Q: The target is indole-3-glycerol phosphate synthase from Aeropyrum pernix: MRDSFLQKAIASAKDRTSLLEEIAGNCSPKPGRPSLSSSIREWVYRVGGAVIAEYKRCSPSAGAISTLDPVSYVQATRDASAAYSVLTEPNWFCGSIELIPYFARYKPVLAKDFIVSETQIRIAACMGASAALLIMEALTPRELQELAAAASRYGVEVLVETPDASHAVEASRLAPGSIIGVNSRDLKTLRVDYEAMLREVSKAREQLPGEVILVAESGIDSPDKALKAFKAGAQAILVGTAFMKNPQLREKILAELLQIP

The starting antibody Fv, numbered sequentially along each chain, is: VH: EVQLVQSGAEVKKPGESLKISCKGSGYSFTSYWIEWVRQMPGKGLEWMGEIDPSDSYTKYEKNFKGQVTISADKSISTAYLQWSSLKASDTAMYYCARGTYWDLSPKYAFDIWGQGTLVTVSS VL: EIVLTQSPGTLSLSPGERATLSCRSSQSLVHDDSNTYLHWYQQKPGQAPRLLIYKVSNRDSGIPDRFSGSGSGTDFTLTISRLEPEDFAVYYCMQGTHWPLTFGGGTKVEIK

How does it sit?

A: It has no reliable placement on the target. All structures and binding effects here are computed, and none is measured.

Q: What about light-chain p.Ser34Gly, p.Thr97Tyr and p.Trp99Tyr, in CDR-L1 and CDR-L3, where no contacts can yet be assigned?

A: The modelled interface improves greatly, making this the running best. Tyr97 hydrogen-bonds to target Arg185 and packs against Arg191 and Val192. Tyr99 hydrogen-bonds to target Thr189 and lies against Arg191 and Asp193. Both form backbone hydrogen bonds with target Val192, while Gly34 grazes target Ala62 and Lys245. CDR-L3 plausibly provides an anchor, though no mutation is isolated.

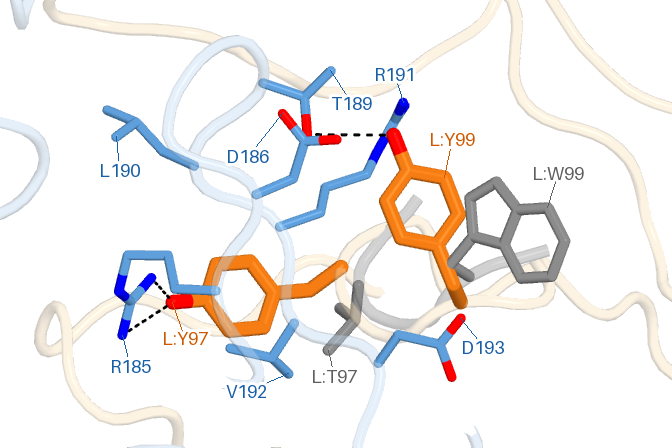
Light-chain p.Trp99Tyr and p.Thr97Tyr near target Arg185, Thr189 and Val192, with old side chains gray, new ones orange and target residues blue. In every panel, a dashed line is a polar contact in that particular model; a bond that most other predictions lack is treated as absent in the text.

Q: And heavy-chain p.Glu50Asp with light-chain p.Tyr97Thr? Glu50, in CDR-H2, salt-bridges target Arg191, which Tyr97 also touches.

A: The pair is predicted to be very damaging, leaving no dependable placement. The shorter aspartate may not reach the arginine, but losing the tyrosine could also matter.

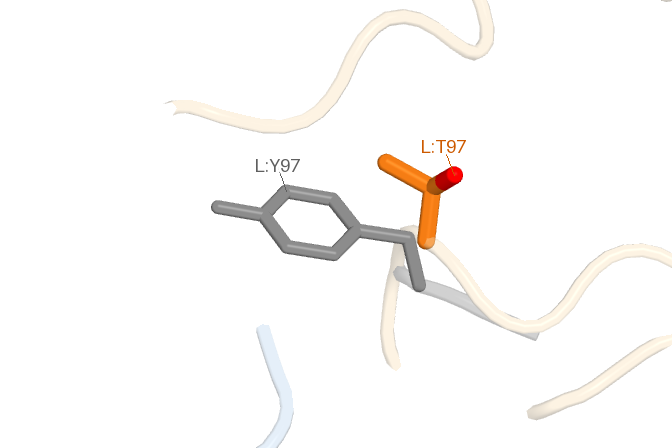
Light-chain p.Tyr97Thr, with the old binder overlaid on the new pose and no target residue near enough to draw.

Q: What of heavy-chain p.Leu104Tyr with light-chain p.Gly34Ser and p.Tyr97Ser? Leu104, in CDR-H3, brushes target Pro60 and Ser61, Gly34 makes little contact, and Tyr97 bonds to target Arg185.

A: The modelled interface probably deteriorates, so the running best stays. The placement is too uncertain for contacts to explain why.

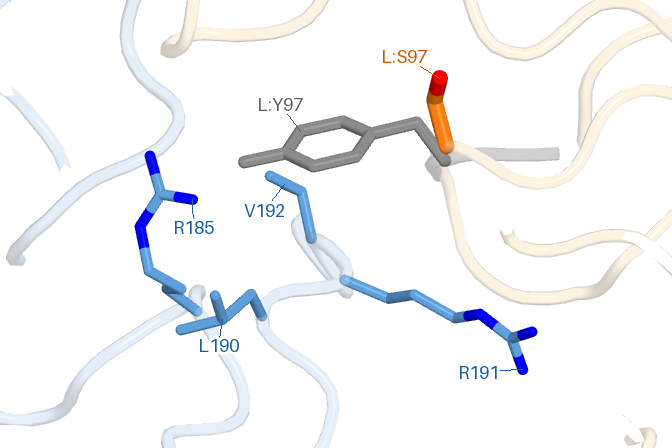
Light-chain p.Tyr97Ser near target Arg185, Arg191 and Val192.

Q: Heavy-chain Lys59 salt-bridges target Asp186. What if p.Lys59Arg joins light-chain p.Gly34Trp and p.Tyr97Thr?

A: This is predicted to weaken binding sharply, and no clear interface remains. Tryptophan may crowd a site that held only glycine, although either other mutation could be responsible.

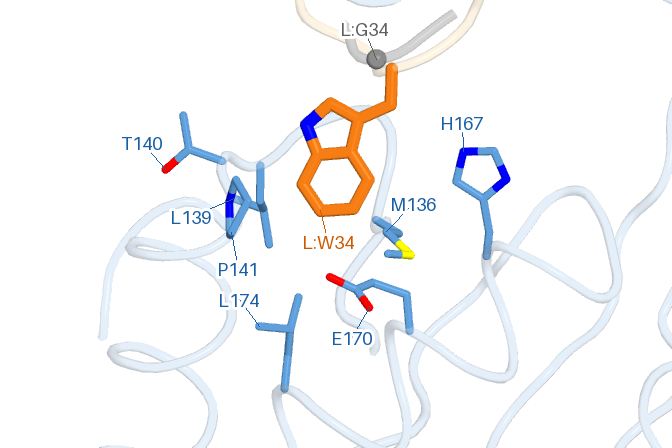
Light-chain p.Gly34Trp, with the old binder overlaid on the new pose, near target Met136, Leu139 and His167.

Q: How about light-chain p.Gly34Glu, p.Tyr97Thr and p.His98Glu? Gly34 skims target Lys245, while Tyr97 and His98 rest against target Val192.

A: The modelled interface deteriorates severely and loses its definition. Removing both rings beside that valine may cost too much packing.

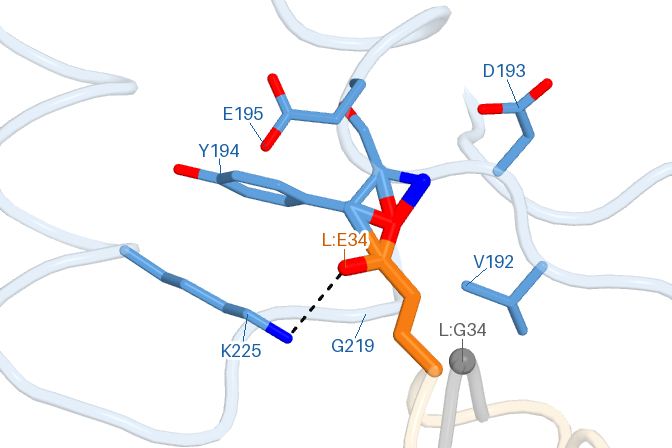
Light-chain p.Gly34Glu, with the old binder overlaid on the new pose, near target Asp193, Glu195 and Lys225.

Q: Heavy-chain Ser105 has no persistent contact. What happens when p.Ser105Glu accompanies light-chain p.Gly34Ser and p.Tyr97Asp, replacing that same glycine and tyrosine?

A: The combination is predicted to be advantageous and becomes the running best. Ser34 hydrogen-bonds to target Lys245, Asp97 keeps only the backbone bond to target Val192, and Glu105 finds no steady partner. Tyrosine at light-chain 97 is therefore dispensable here. The added negative charge may suit this site, which is rich in arginine and lysine.

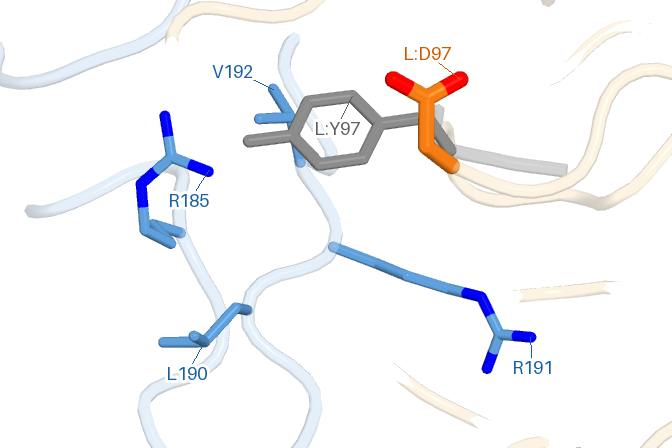
Light-chain p.Tyr97Asp near target Arg185, Arg191 and Val192.

Q: And heavy-chain p.Tyr57Lys alone? Tyr57 hydrogen-bonds to target Asp186 and packs against it and Lys188.

A: It is predicted to be highly damaging, with no settled placement. Lysine probably sacrifices the ring's packing while bringing like charge toward target Lys188.

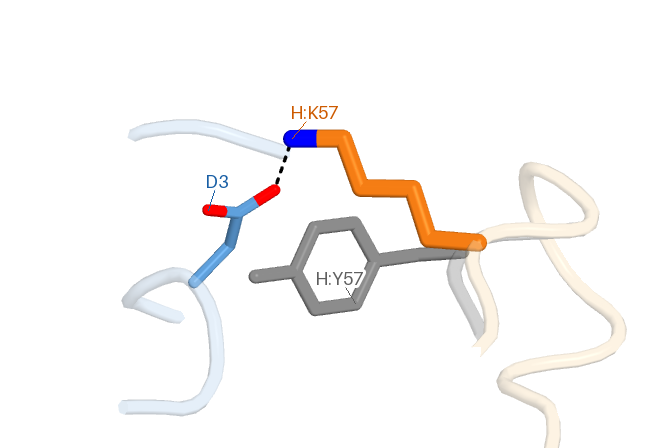
Heavy-chain p.Tyr57Lys, with the old binder overlaid on the new pose, near target Asp3.

Q: What about heavy-chain p.Tyr101His with light-chain p.Asp97Tyr? Tyr101 leans on target Arg2, and Asp97 has its backbone bond.

A: Together they are predicted to weaken binding greatly, and contacts become unreliable. Histidine's smaller ring may cover the arginine poorly, or the lost acid may matter.

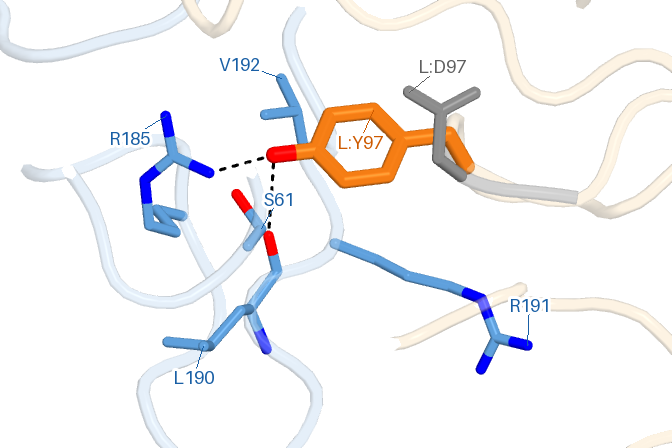
Light-chain p.Asp97Tyr near target Ser61, Arg185 and Val192.

Q: Neither heavy-chain Ser54 nor Glu105 touches the target consistently. What do p.Ser54Tyr and p.Glu105Ser do?

A: The modelled interface deteriorates sharply, leaving the placement unresolved. The contacts do not explain this.

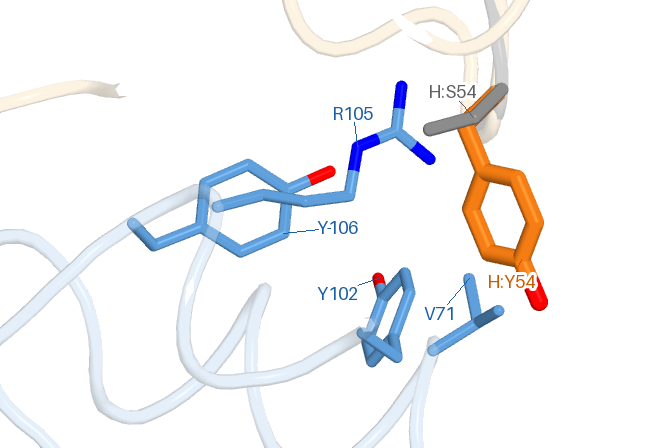
Heavy-chain p.Ser54Tyr, with the old binder overlaid on the new pose, near target Tyr102, Arg105 and Tyr106.

Q: And heavy-chain p.Ser54Asp with light-chain p.Asp33Glu? Asp33 hydrogen-bonds to target Ser61 and nestles against it and Ala62.

A: This design is predicted to be very damaging, with no trustworthy pose. The longer glutamate may fit that target loop poorly, but the pair does not separate the causes.

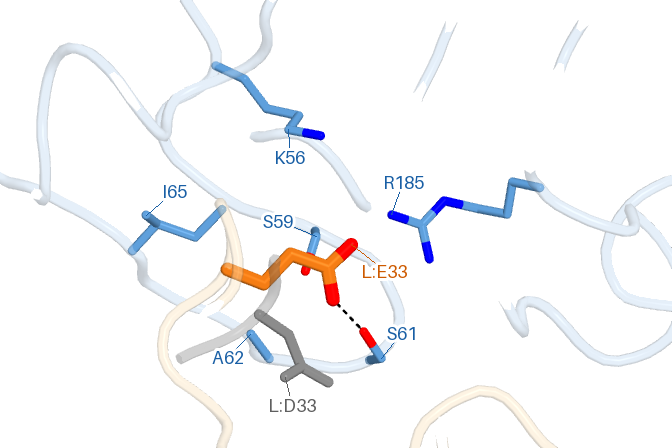
Light-chain p.Asp33Glu near target Lys56, Ser61 and Arg185.

Q: What if heavy-chain p.Ser54Asp comes instead with heavy-chain p.Leu104Ser? In the running best, Leu104 lies against target Arg2.

A: The modelled interface improves slightly, and both mutations carry forward. Asp54 grazes target Met1 and Arg2, and Ser104 just reaches that arginine. An acid near the positive amino terminus may help, though such faint contacts explain little.

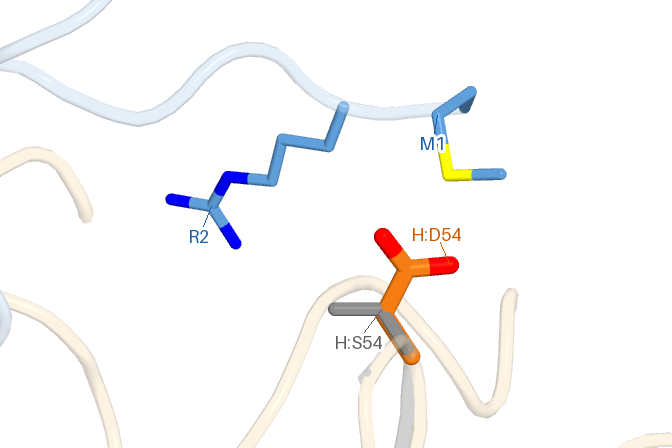
Heavy-chain p.Ser54Asp near target Met1 and Arg2.

Q: How does heavy-chain p.Glu50Trp fare, at the salt bridge to target Arg191?

A: It is predicted to weaken binding severely, and no firm placement survives. With the earlier aspartate design, this suggests that both glutamate's charge and its reach matter.

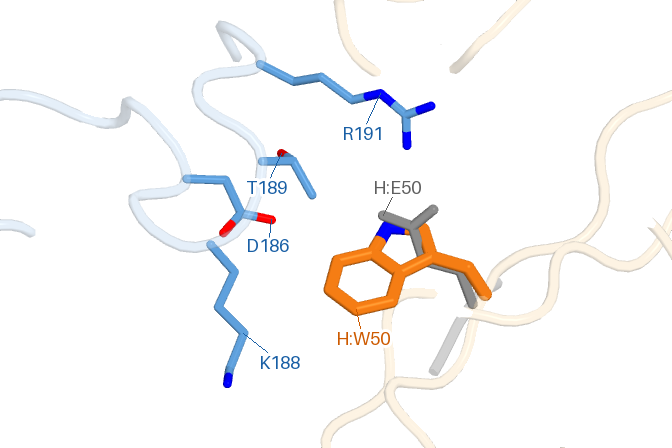
Heavy-chain p.Glu50Trp near target Thr189 and Arg191.

Q: What about light-chain p.Asp33Glu and p.Asp97Tyr, whose aspartates bond to target Ser61 and Val192 respectively?

A: They are predicted to be damaging. Glu33 gains salt bridges to target Lys56 and Arg185, and Tyr97 adds hydrogen bonds to target Ser61, Arg185 and the Leu190 backbone. However, light-chain His31 and Ser34 lose their bonds to target Arg185 and Lys245, and heavy-chain Lys62 approaches the like-charged target Arg199. These costs may outweigh the local gains.

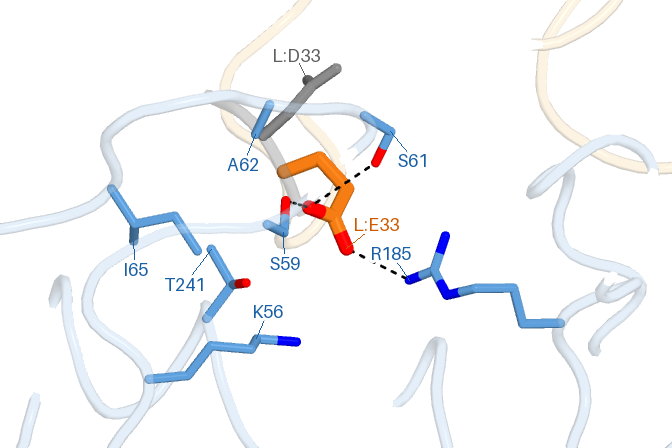
Light-chain p.Asp33Glu near target Lys56, Ser59, Ser61 and Arg185.

Q: And heavy-chain p.Ser31Asp with light-chain p.Asp33Glu and p.Asn35Tyr? Ser31's backbone bonds to target Arg2, Asp33 bonds to target Ser61, and Asn35 brushes target Ser61 and Ala62.

A: The modelled interface deteriorates. Glu33 salt-bridges target Arg185 and Tyr35 meets target Ala62, but Asp31 only skims target Met1 and Arg2. Heavy-chain Trp33 and Asp52 also lose their hold on target Lys188, including a salt bridge, which may explain the decline.

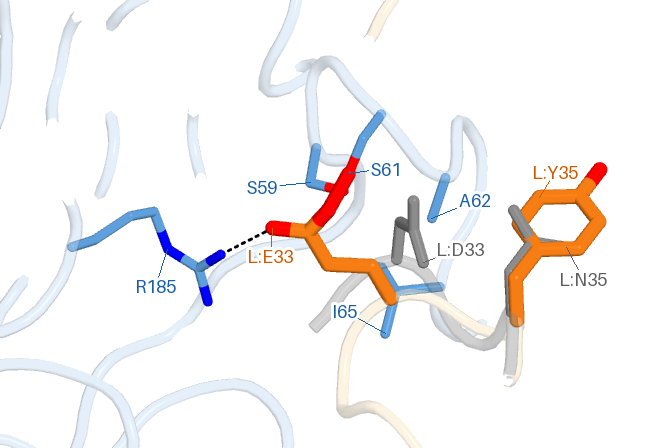
Light-chain p.Asp33Glu and p.Asn35Tyr near target Ser61, Ala62 and Arg185.

Q: What of heavy-chain p.Glu105Ser with light-chain p.Ser34Glu? Glu105 lacks a steady partner, while Ser34 hydrogen-bonds to target Lys245.

A: This is predicted to weaken binding. Glu34 salt-bridges target Lys245 and touches Ile65, but heavy-chain Lys59 switches from target Asp186 to Asp193, and light-chain Tyr99 loses packing against target Thr189. That rearrangement or the loss of Glu105 may be responsible.

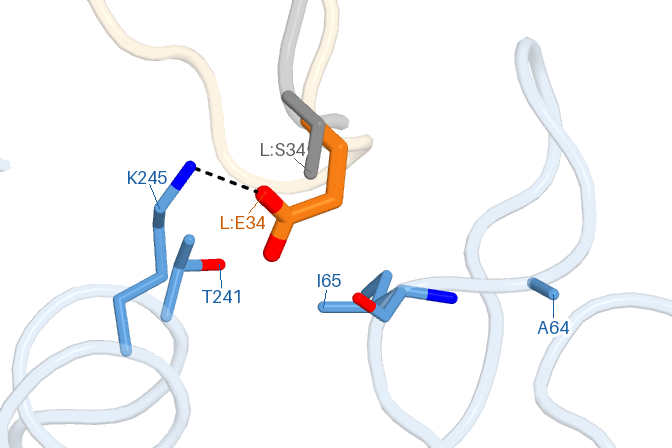
Light-chain p.Ser34Glu near target Ile65 and Lys245.

Q: Which design is best overall?

A: The one carrying heavy-chain p.Ser54Asp, p.Leu104Ser and p.Ser105Glu with light-chain p.Thr97Asp and p.Trp99Tyr. Its modelled interface improves greatly on the start, and is predicted with moderate confidence.

Its sequence is: VH: EVQLVQSGAEVKKPGESLKISCKGSGYSFTSYWIEWVRQMPGKGLEWMGEIDPDDSYTKYEKNFKGQVTISADKSISTAYLQWSSLKASDTAMYYCARGTYWDSEPKYAFDIWGQGTLVTVSS VL: EIVLTQSPGTLSLSPGERATLSCRSSQSLVHDDSNTYLHWYQQKPGQAPRLLIYKVSNRDSGIPDRFSGSGSGTDFTLTISRLEPEDFAVYYCMQGDHYPLTFGGGTKVEIK

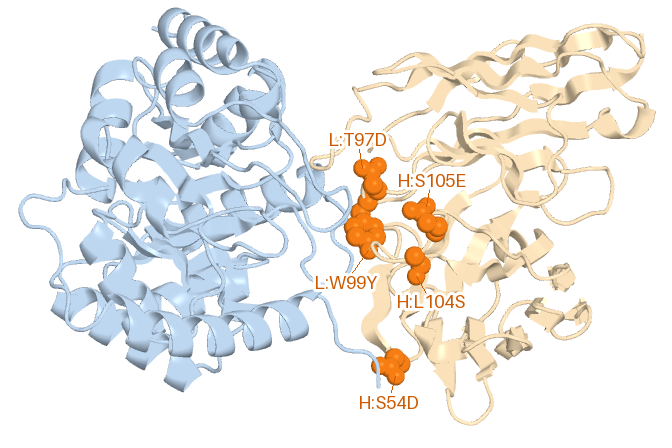
The final complex, with the target pale blue, the binder pale orange and side chains that differ from the start as orange spheres.

Q: What does this target want from a binder?

A: The predictions favor acids facing its basic residues: heavy-chain Glu50 at target Arg191, Asp52 and Asp55 at target Lys188, Asp103 at target Arg2, and light-chain Asp32 at target Lys56 and Arg185. Aromatic rings supply packing, with heavy-chain Tyr57 and light-chain Tyr99 along the target's Asp186 to Asp193 loop, and heavy-chain Tyr101 and Trp102 at target Arg2 and Phe5. Short polar residues are favored at light-chain 33, 34 and 97, as is glutamate at heavy-chain 105, though that evidence comes from combined mutations.

The clearest things to avoid are tryptophan at heavy-chain 50 and lysine at heavy-chain 57. Designs with glutamate at light-chain 33 or 34 are also consistently predicted to be damaging, even when they add salt bridges, so any new contact should be weighed against those lost elsewhere.